Designing an antibody against a helical face of RelE

A protein surface that mixes acidic side chains with exposed hydrophobic ones poses a chemical problem: a binder has to cover the greasy parts without stranding the charges beside them. The target here, the addiction module toxin RelE from an unclassified Devosia, offered such a surface on its helices, and the binder was an antibody Fv. All structures and binding effects below were computed, and would need experiments to confirm them.

Target sequence: MIIRWTQTAQRDRDDAIDYLMEESPQAALLVDQRIDDSLPILHHHPYAGRIGRARGTRELIVPDTPYIAVYRVEGQEILILRLVHMARH

Starting antibody: VH: QVQLQQSGPGLVKPSQTLSLTCGISGDSISSTTSLWNWLRQSPSRGLEWLGRTYYFRRWSNDYAVSMKSRITINPDTSRNQFSLQLNSVTPEDTAVYYCARLRISSSESSQGGFAVWGRGTLVTVSS VL: QSVLTQPPSASGTPGQRVTISCSGSSSNSGDILINWYQQVPGKPPKLLIYYNDNRPSGVSDRFSGSKSGTSASLAISGLQSEDEADYYCEAIDISSSGSVFGGGTKLTVL

Modelled complex:
Amino acid sequence: MIIRWTQTAQRDRDDAIDYLMEESPQAALLVDQRIDDSLPILHHHPYAGRIGRARGTRELIVPDTPYIAVYRVEGQEILILRLVHMARH
Amino acid sequence: QVQLQQSGPGLVKPSQTLSLTCGISGDSISSTTSLWNWLRQSPSRGLEWLGRTYYFRRWSNDYAVSMKSRITINPDTSRNQFSLQLNSVTPEDTAVYYCARLRISSSESSQGGFAVWGRGTLVTVSS
Amino acid sequence: QSVLTQPPSASGTPGQRVTISCSGSSSNSGDILINWYQQVPGKPPKLLIYYNDNRPSGVSDRFSGSKSGTSASLAISGLQSEDEADYYCEAIDISSSGSVFGGGTKLTVL
């Protein structure tokens, strides 16, 4: 399975980095790495996320962060649609 | 594509100030996704991170605890460069000094690591 | 501040797989990121692995990283004469502002 990020999801991730940079560069690095580390489970377990709020989507909680990756399984690809903060979801 | 050009004297006397500069091409020093670092390397101490400067809403600095009392890193936005000043040097400060960029961006193919380095400047502290 | 321990040397023959360890003292391991660098004499370090196990664009897939607790490893498969260099691990501790480097490992290709 190939994991791809939409332009919107990439922007969401950069917005999360920007928000965390207000605290420190170290906080931004840690959370960004947590996001990166959470996705490889989808290579072998594409349905590991819970059923999403939008039809045909799933939601993977990024461990030890307030972020959720919203994704869809499309053939041989996992398409990351959004990265959302729990408080704003 | 991004390159770092180091300059500064290779010989400094004890108790004086070591001063180096790092010019940036292919990126802006004011980029909010880039952190501008100084490091050094010596046979006795190995690789050491010294500190950084970066712009996010304002200019900020972080310095290694061991260096805080002697180090200053300043950006120069008009020349697209940043400097290192290390006061009160001793022979233990003899090292190859490097500037390096660390970037955090979803579009970057390397993140959180020092992916772009200057060539290094050997600074010898001796009488 | 954490101390990173690497073996001072490692060796292998062409085609072999070599691993280089990087271990920290007992610290808050959940908040530590590991990077790896290769350094050829006379040149600055080159980033090989970031965020524990990711390869930058242009780095051969013969290099791989892993992390478990306070220990990390760099593996080099299909060893080549060009792999003869010094290798450094770096730890980024979220509770501090900067990085700590291992003492380096000199890899010899026999």

Residues are numbered sequentially along each chain, not by an antibody scheme. Antibody residues are marked heavy-chain or light-chain, and the residues they contact belong to RelE. Each design was built from, and compared with, the best one so far, the incumbent.

The first design combined heavy-chain L35I and S105L. In CDR-H1, L35 had packed against RelE's P25, while S105 in CDR-H3 only grazed D14 and I17. The pair probably impaired binding severely, and the starting antibody stayed. No reliable pose emerged, so there were no new contacts to explain the loss.

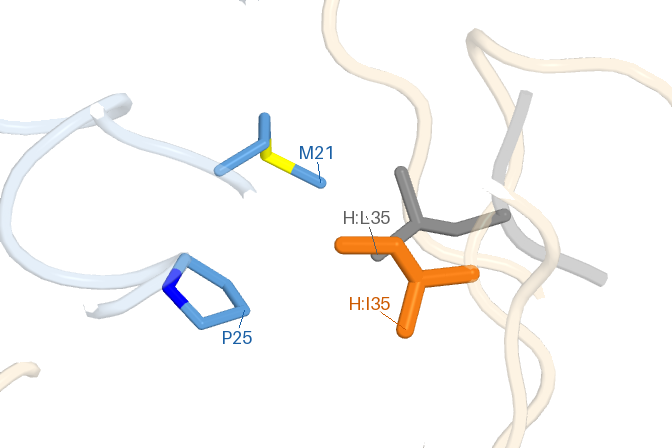
Heavy-chain L35I near RelE's M21 and P25, with the old side chain gray, the new one orange and target residues blue. Here and below, any dashes link polar atoms that lie close in one sampled model; the description keeps to bonds found in a majority of the models.

Heavy-chain T33R came with light-chain D31R. T33, in CDR-H1, had no steady contact, whereas D31, in CDR-L1, lay against L30 and formed a salt bridge with R34. This variant was the stronger predicted binder and became the incumbent. Heavy-chain R33 packed along D14, I17 and D18 and bridged to both aspartates, while light-chain R31 only brushed its neighbors. Pairing with two acids a helical turn apart plausibly outweighed the lost bridge, though neither mutation was tested alone.

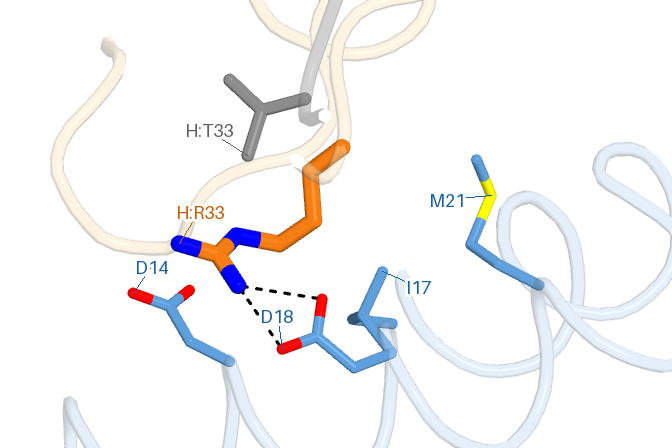
Heavy-chain T33R with RelE's D14, I17, D18 and M21.

Heavy-chain R33I and Q111L replaced that bridging arginine and a CDR-H3 glutamine hydrogen-bonded to D32. The predicted consequence was greatly weakened binding, and both were dropped. I33 hardly reached D18, and L111 hardly reached D32. Hydrophobic side chains cannot pair with carboxylates, so either may have contributed.

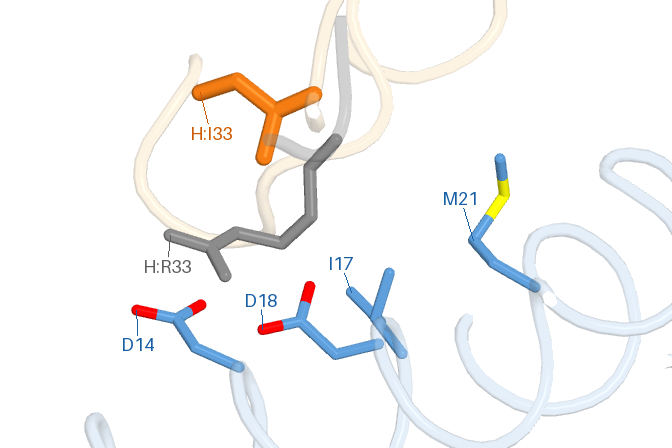
Heavy-chain R33I with RelE's D14, I17, D18 and M21.

Heavy-chain R33Y changed the same arginine, alongside light-chain G98S in CDR-L3, where the glycine backbone hydrogen-bonded to Q26. Modeling suggested that the antibody lost affinity, so the incumbent stood. Y33 packed on I17 and hydrogen-bonded to D18 but made no salt bridges, and S98 lost the bond to Q26. A neutral hydroxyl may have been a poor substitute for a charge, though the serine could share the blame.

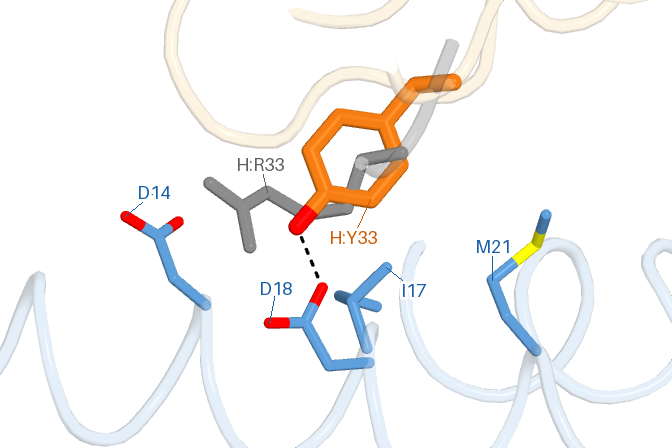
Heavy-chain R33Y with RelE's D14, I17, D18 and M21.

Heavy-chain R33K, made alone, put lysine where arginine had bridged D14 and D18. It probably made little difference to binding and was not kept. K33 still packed on D14 and I17 but bridged only D18, suggesting that a long, positive side chain mattered more than the second bridge.

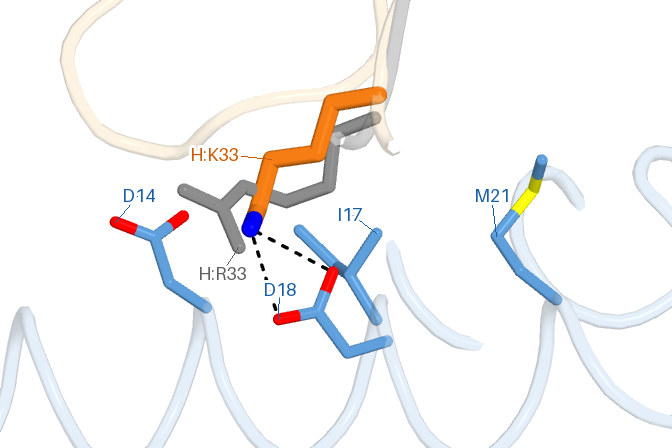
Heavy-chain R33K with RelE's D14, I17, D18 and M21.

Next came heavy-chain I104L and light-chain N52F. From CDR-H3, I104 rested on I17, A28, L29 and D32, while N52 in CDR-L2 skimmed Q33. The variant was predicted to be neither stronger nor weaker, and was set aside. L104 touched the same residues and F52 stayed peripheral, so this largely hydrophobic patch apparently accepted either aliphatic shape.

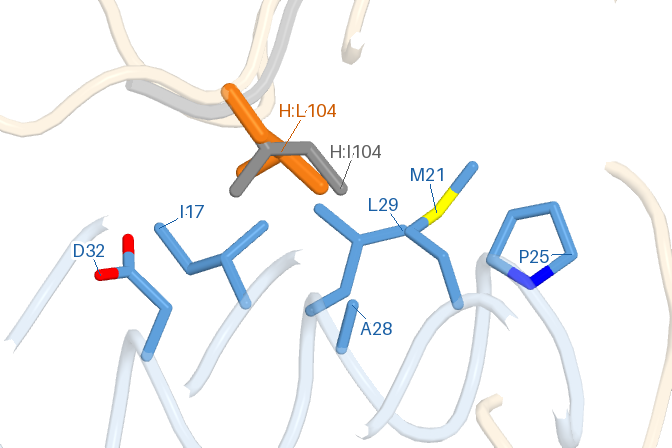
Heavy-chain I104L among RelE's I17, A28, L29 and D32.

Heavy-chain R57K altered a CDR-H2 residue salt-bridged to E22, and light-chain R31V altered one in marginal contact with L30 and R34. The computed result was preserved binding, with no change of incumbent. K57 kept the bridge and V31 packed on L30, hinting that light-chain position 31 had no special need for arginine.

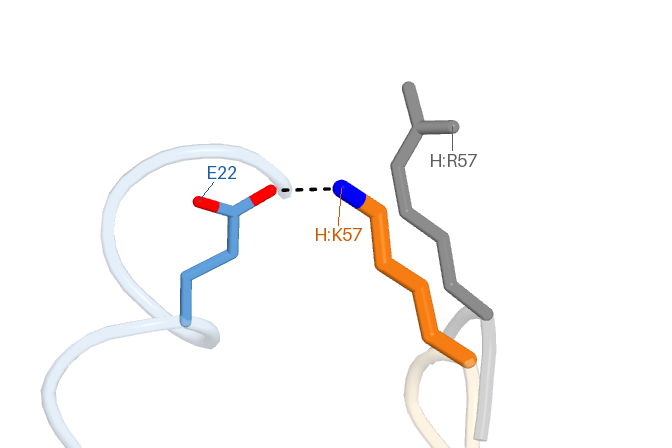
Heavy-chain R57K beside RelE's E22.

Heavy-chain F56V shrank a CDR-H2 side chain that lay against D18 and E22. In the model, the antibody gained affinity, and this became the incumbent. V56 kept both contacts and also touched M21. A compact side chain may have fitted between the acids more easily than a ring, although the contacts changed too little to settle this.

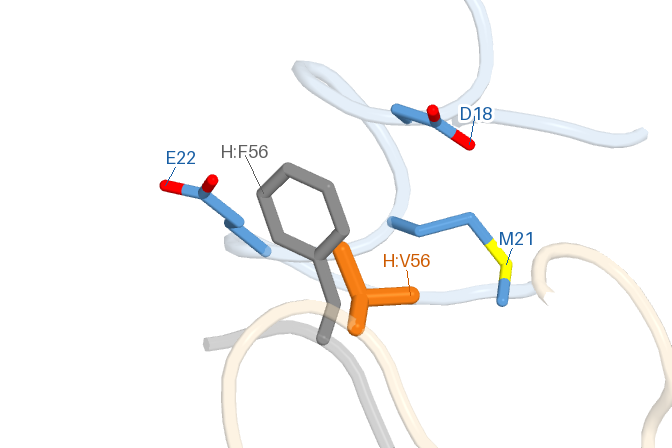
Heavy-chain F56V with RelE's D18, M21 and E22.

Heavy-chain R52Y was paired with light-chain S97K. R52, in CDR-H2, packed on P25 and hydrogen-bonded to Q26, which S97 in CDR-L3 only grazed. Binding was probably unchanged, and neither was kept. Y52 reproduced both of the arginine's interactions, suggesting that charge was dispensable there. K97 only brushed E23 and Q26, and some neighboring light-chain contacts with Q26 disappeared.

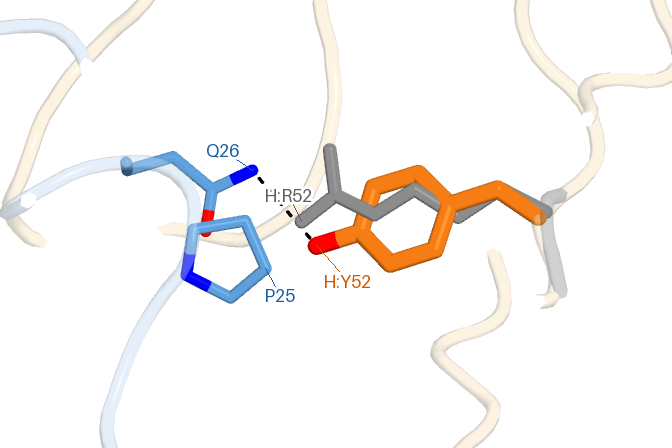
Heavy-chain R52Y beside RelE's P25 and Q26.

Heavy-chain S106W enlarged a CDR-H3 serine that, in the incumbent, only lightly touched Q10 and D14. The variant was computed to bind about as well and was not adopted. The tryptophan packed against RelE's W5, Q10 and R13, but the added contact brought no clear gain, perhaps because it lay at the edge of the site.

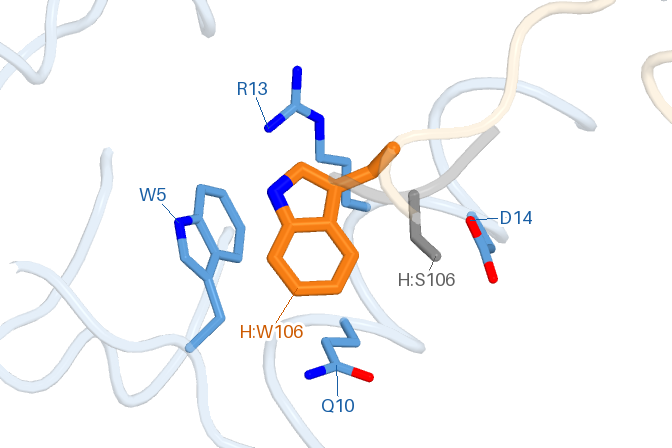
Heavy-chain S106W with RelE's W5, Q10, R13 and D14.

Heavy-chain T32S and Y54W changed a CDR-H1 threonine that skimmed D18 and a CDR-H2 tyrosine resting on M21 and P25. The predicted effect was strengthened binding, and both entered the incumbent. W54 retained the packing and hydrogen-bonded to the M21 backbone, heavy-chain R33 also touched M21, and S32 made no steady contact. An indole offers both a broad face and an NH donor, making W54 the likelier cause, though it was never isolated.

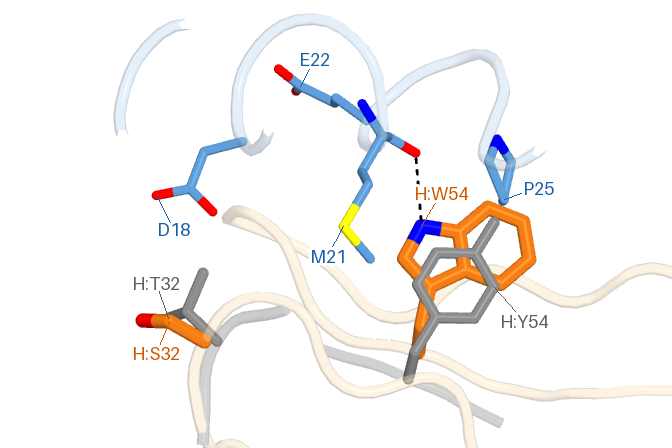
Heavy-chain Y54W and T32S with RelE's D18, M21, E22 and P25.

Heavy-chain S34F and I104R followed. S34, in CDR-H1, had slight contact with M21, while I104 covered I17, M21, A28, L29 and D32. Modeling indicated a large loss of affinity, and both were discarded. The pose shifted: R104 bridged to D18 and kept only M21 of its old partners, F34 found no steady partner, and heavy-chain R33 lost D14 and I17. A charge on the hydrophobic patch may have driven the shift, as may the bulk of F34.

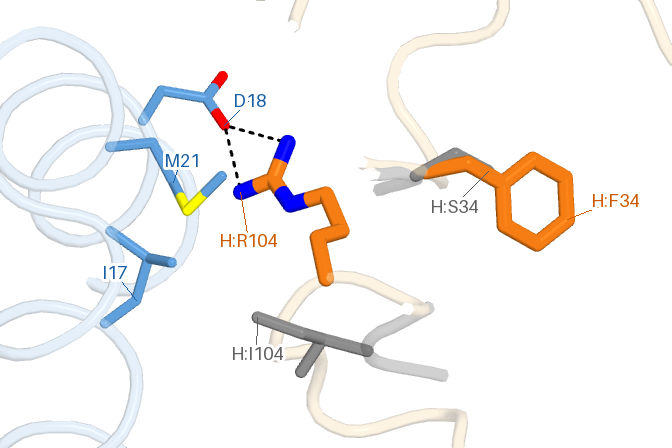
Heavy-chain I104R and S34F with RelE's I17, D18 and M21, the old binder laid onto the new pose.

Heavy-chain R52K and V56P replaced the arginine contacting P25 and Q26 and the valine touching D18 and E22. This was the weaker predicted binder, so the incumbent held. K52 lost the hydrogen bond to Q26, and P56 lost contact with D18. Lysine's shorter reach or proline's constraint on the loop could have been responsible.

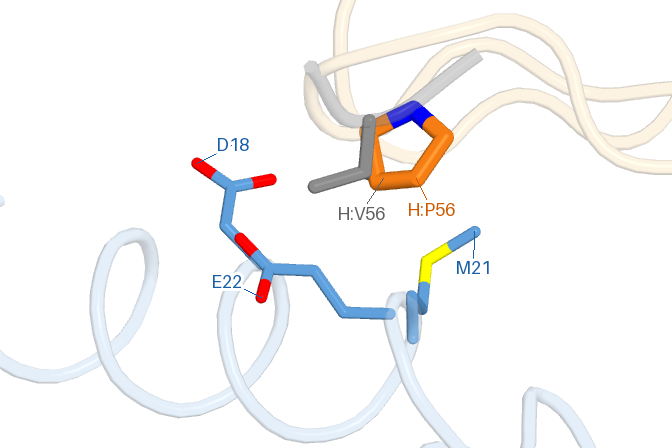
Heavy-chain V56P with RelE's D18, M21 and E22.

Light-chain S97A removed the hydroxyl from a serine at the margin of Q26. The expected consequence was preserved binding, and the serine stayed. Alanine was equally peripheral, so the hydroxyl apparently contributed little.

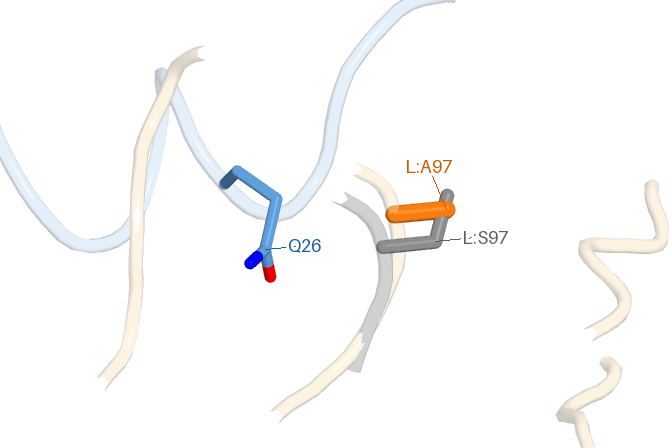
Light-chain S97A beside RelE's Q26.

Heavy-chain V56F and R57F put rings in place of the valine against D18 and E22 and the arginine bridged to E22. The model had the antibody losing affinity, and neither was retained. F56 touched the same acids, but F57 made no steady contact. Both the lost salt bridge and the reversal of the earlier valine gain probably counted.

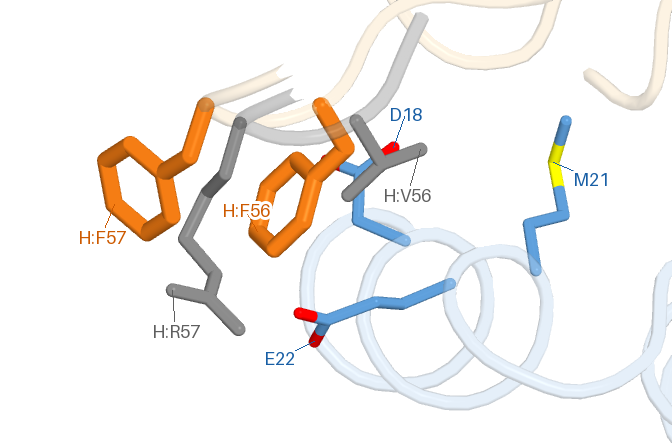
Heavy-chain V56F and R57F with RelE's D18, M21 and E22.

Heavy-chain S32K, at a position without steady contact, came with light-chain L33V, at a CDR-L1 leucine packed on L29, L30 and Q33. Together they probably left binding about the same, and the incumbent remained. K32 only grazed D18, and V33 kept just Q33. New CDR-L2 contacts with D36 may have offset the lost packing, but they included an unfavorable approach by light-chain D53, so the explanation is uncertain.

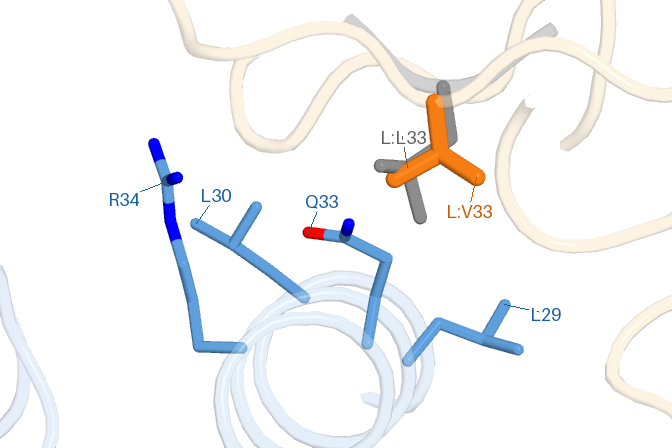
Light-chain L33V with RelE's L29, L30, Q33 and R34.

The best design overall carried heavy-chain T32S, T33R, Y54W and F56V with light-chain D31R. It had a confidently modeled interface and was predicted to bind far better than the starting antibody.

Final antibody: VH: QVQLQQSGPGLVKPSQTLSLTCGISGDSISSSRSLWNWLRQSPSRGLEWLGRTWYVRRWSNDYAVSMKSRITINPDTSRNQFSLQLNSVTPEDTAVYYCARLRISSSESSQGGFAVWGRGTLVTVSS VL: QSVLTQPPSASGTPGQRVTISCSGSSSNSGRILINWYQQVPGKPPKLLIYYNDNRPSGVSDRFSGSKSGTSASLAISGLQSEDEADYYCEAIDISSSGSVFGGGTKLTVL

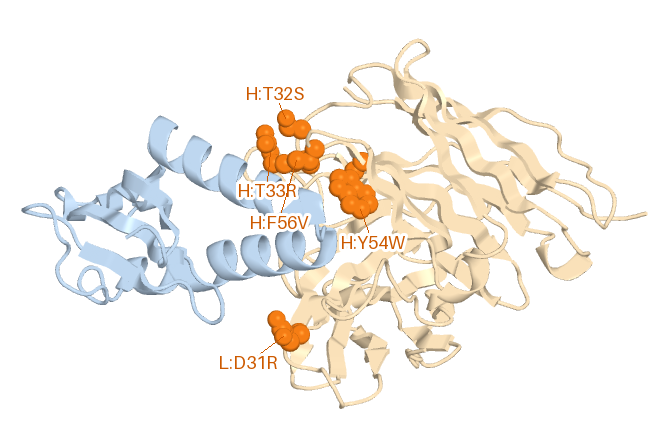
The final complex, with RelE pale blue, the antibody pale orange and side chains that differ from the start as orange spheres.

For this face of RelE, the predictions favor long, positive side chains opposite the acids: arginine or lysine at heavy-chain 33 for the D14 and D18 pair, and at heavy-chain 57 for E22. At the hydrophobic center, they favor isoleucine or leucine at heavy-chain 104 against I17, A28 and L29, and leucine at 35 and tryptophan at 54 over M21 and P25. Heavy-chain 56 suited a compact valine, and 52 a side chain able to hydrogen-bond to Q26. Light-chain Y51, L33 and I94 covered the stretch from Q26 to Q33, with the CDR-L3 backbone bonding to Q26.

The changes to avoid, inferred mostly from paired mutations, are neutral residues at heavy-chain 33 or 57, a charge at 104, and a ring at 56. Changing heavy-chain 34, 35, 105 or 111, or light-chain G98, also calls for caution, while extra bulk at heavy-chain 106 offered no predicted benefit.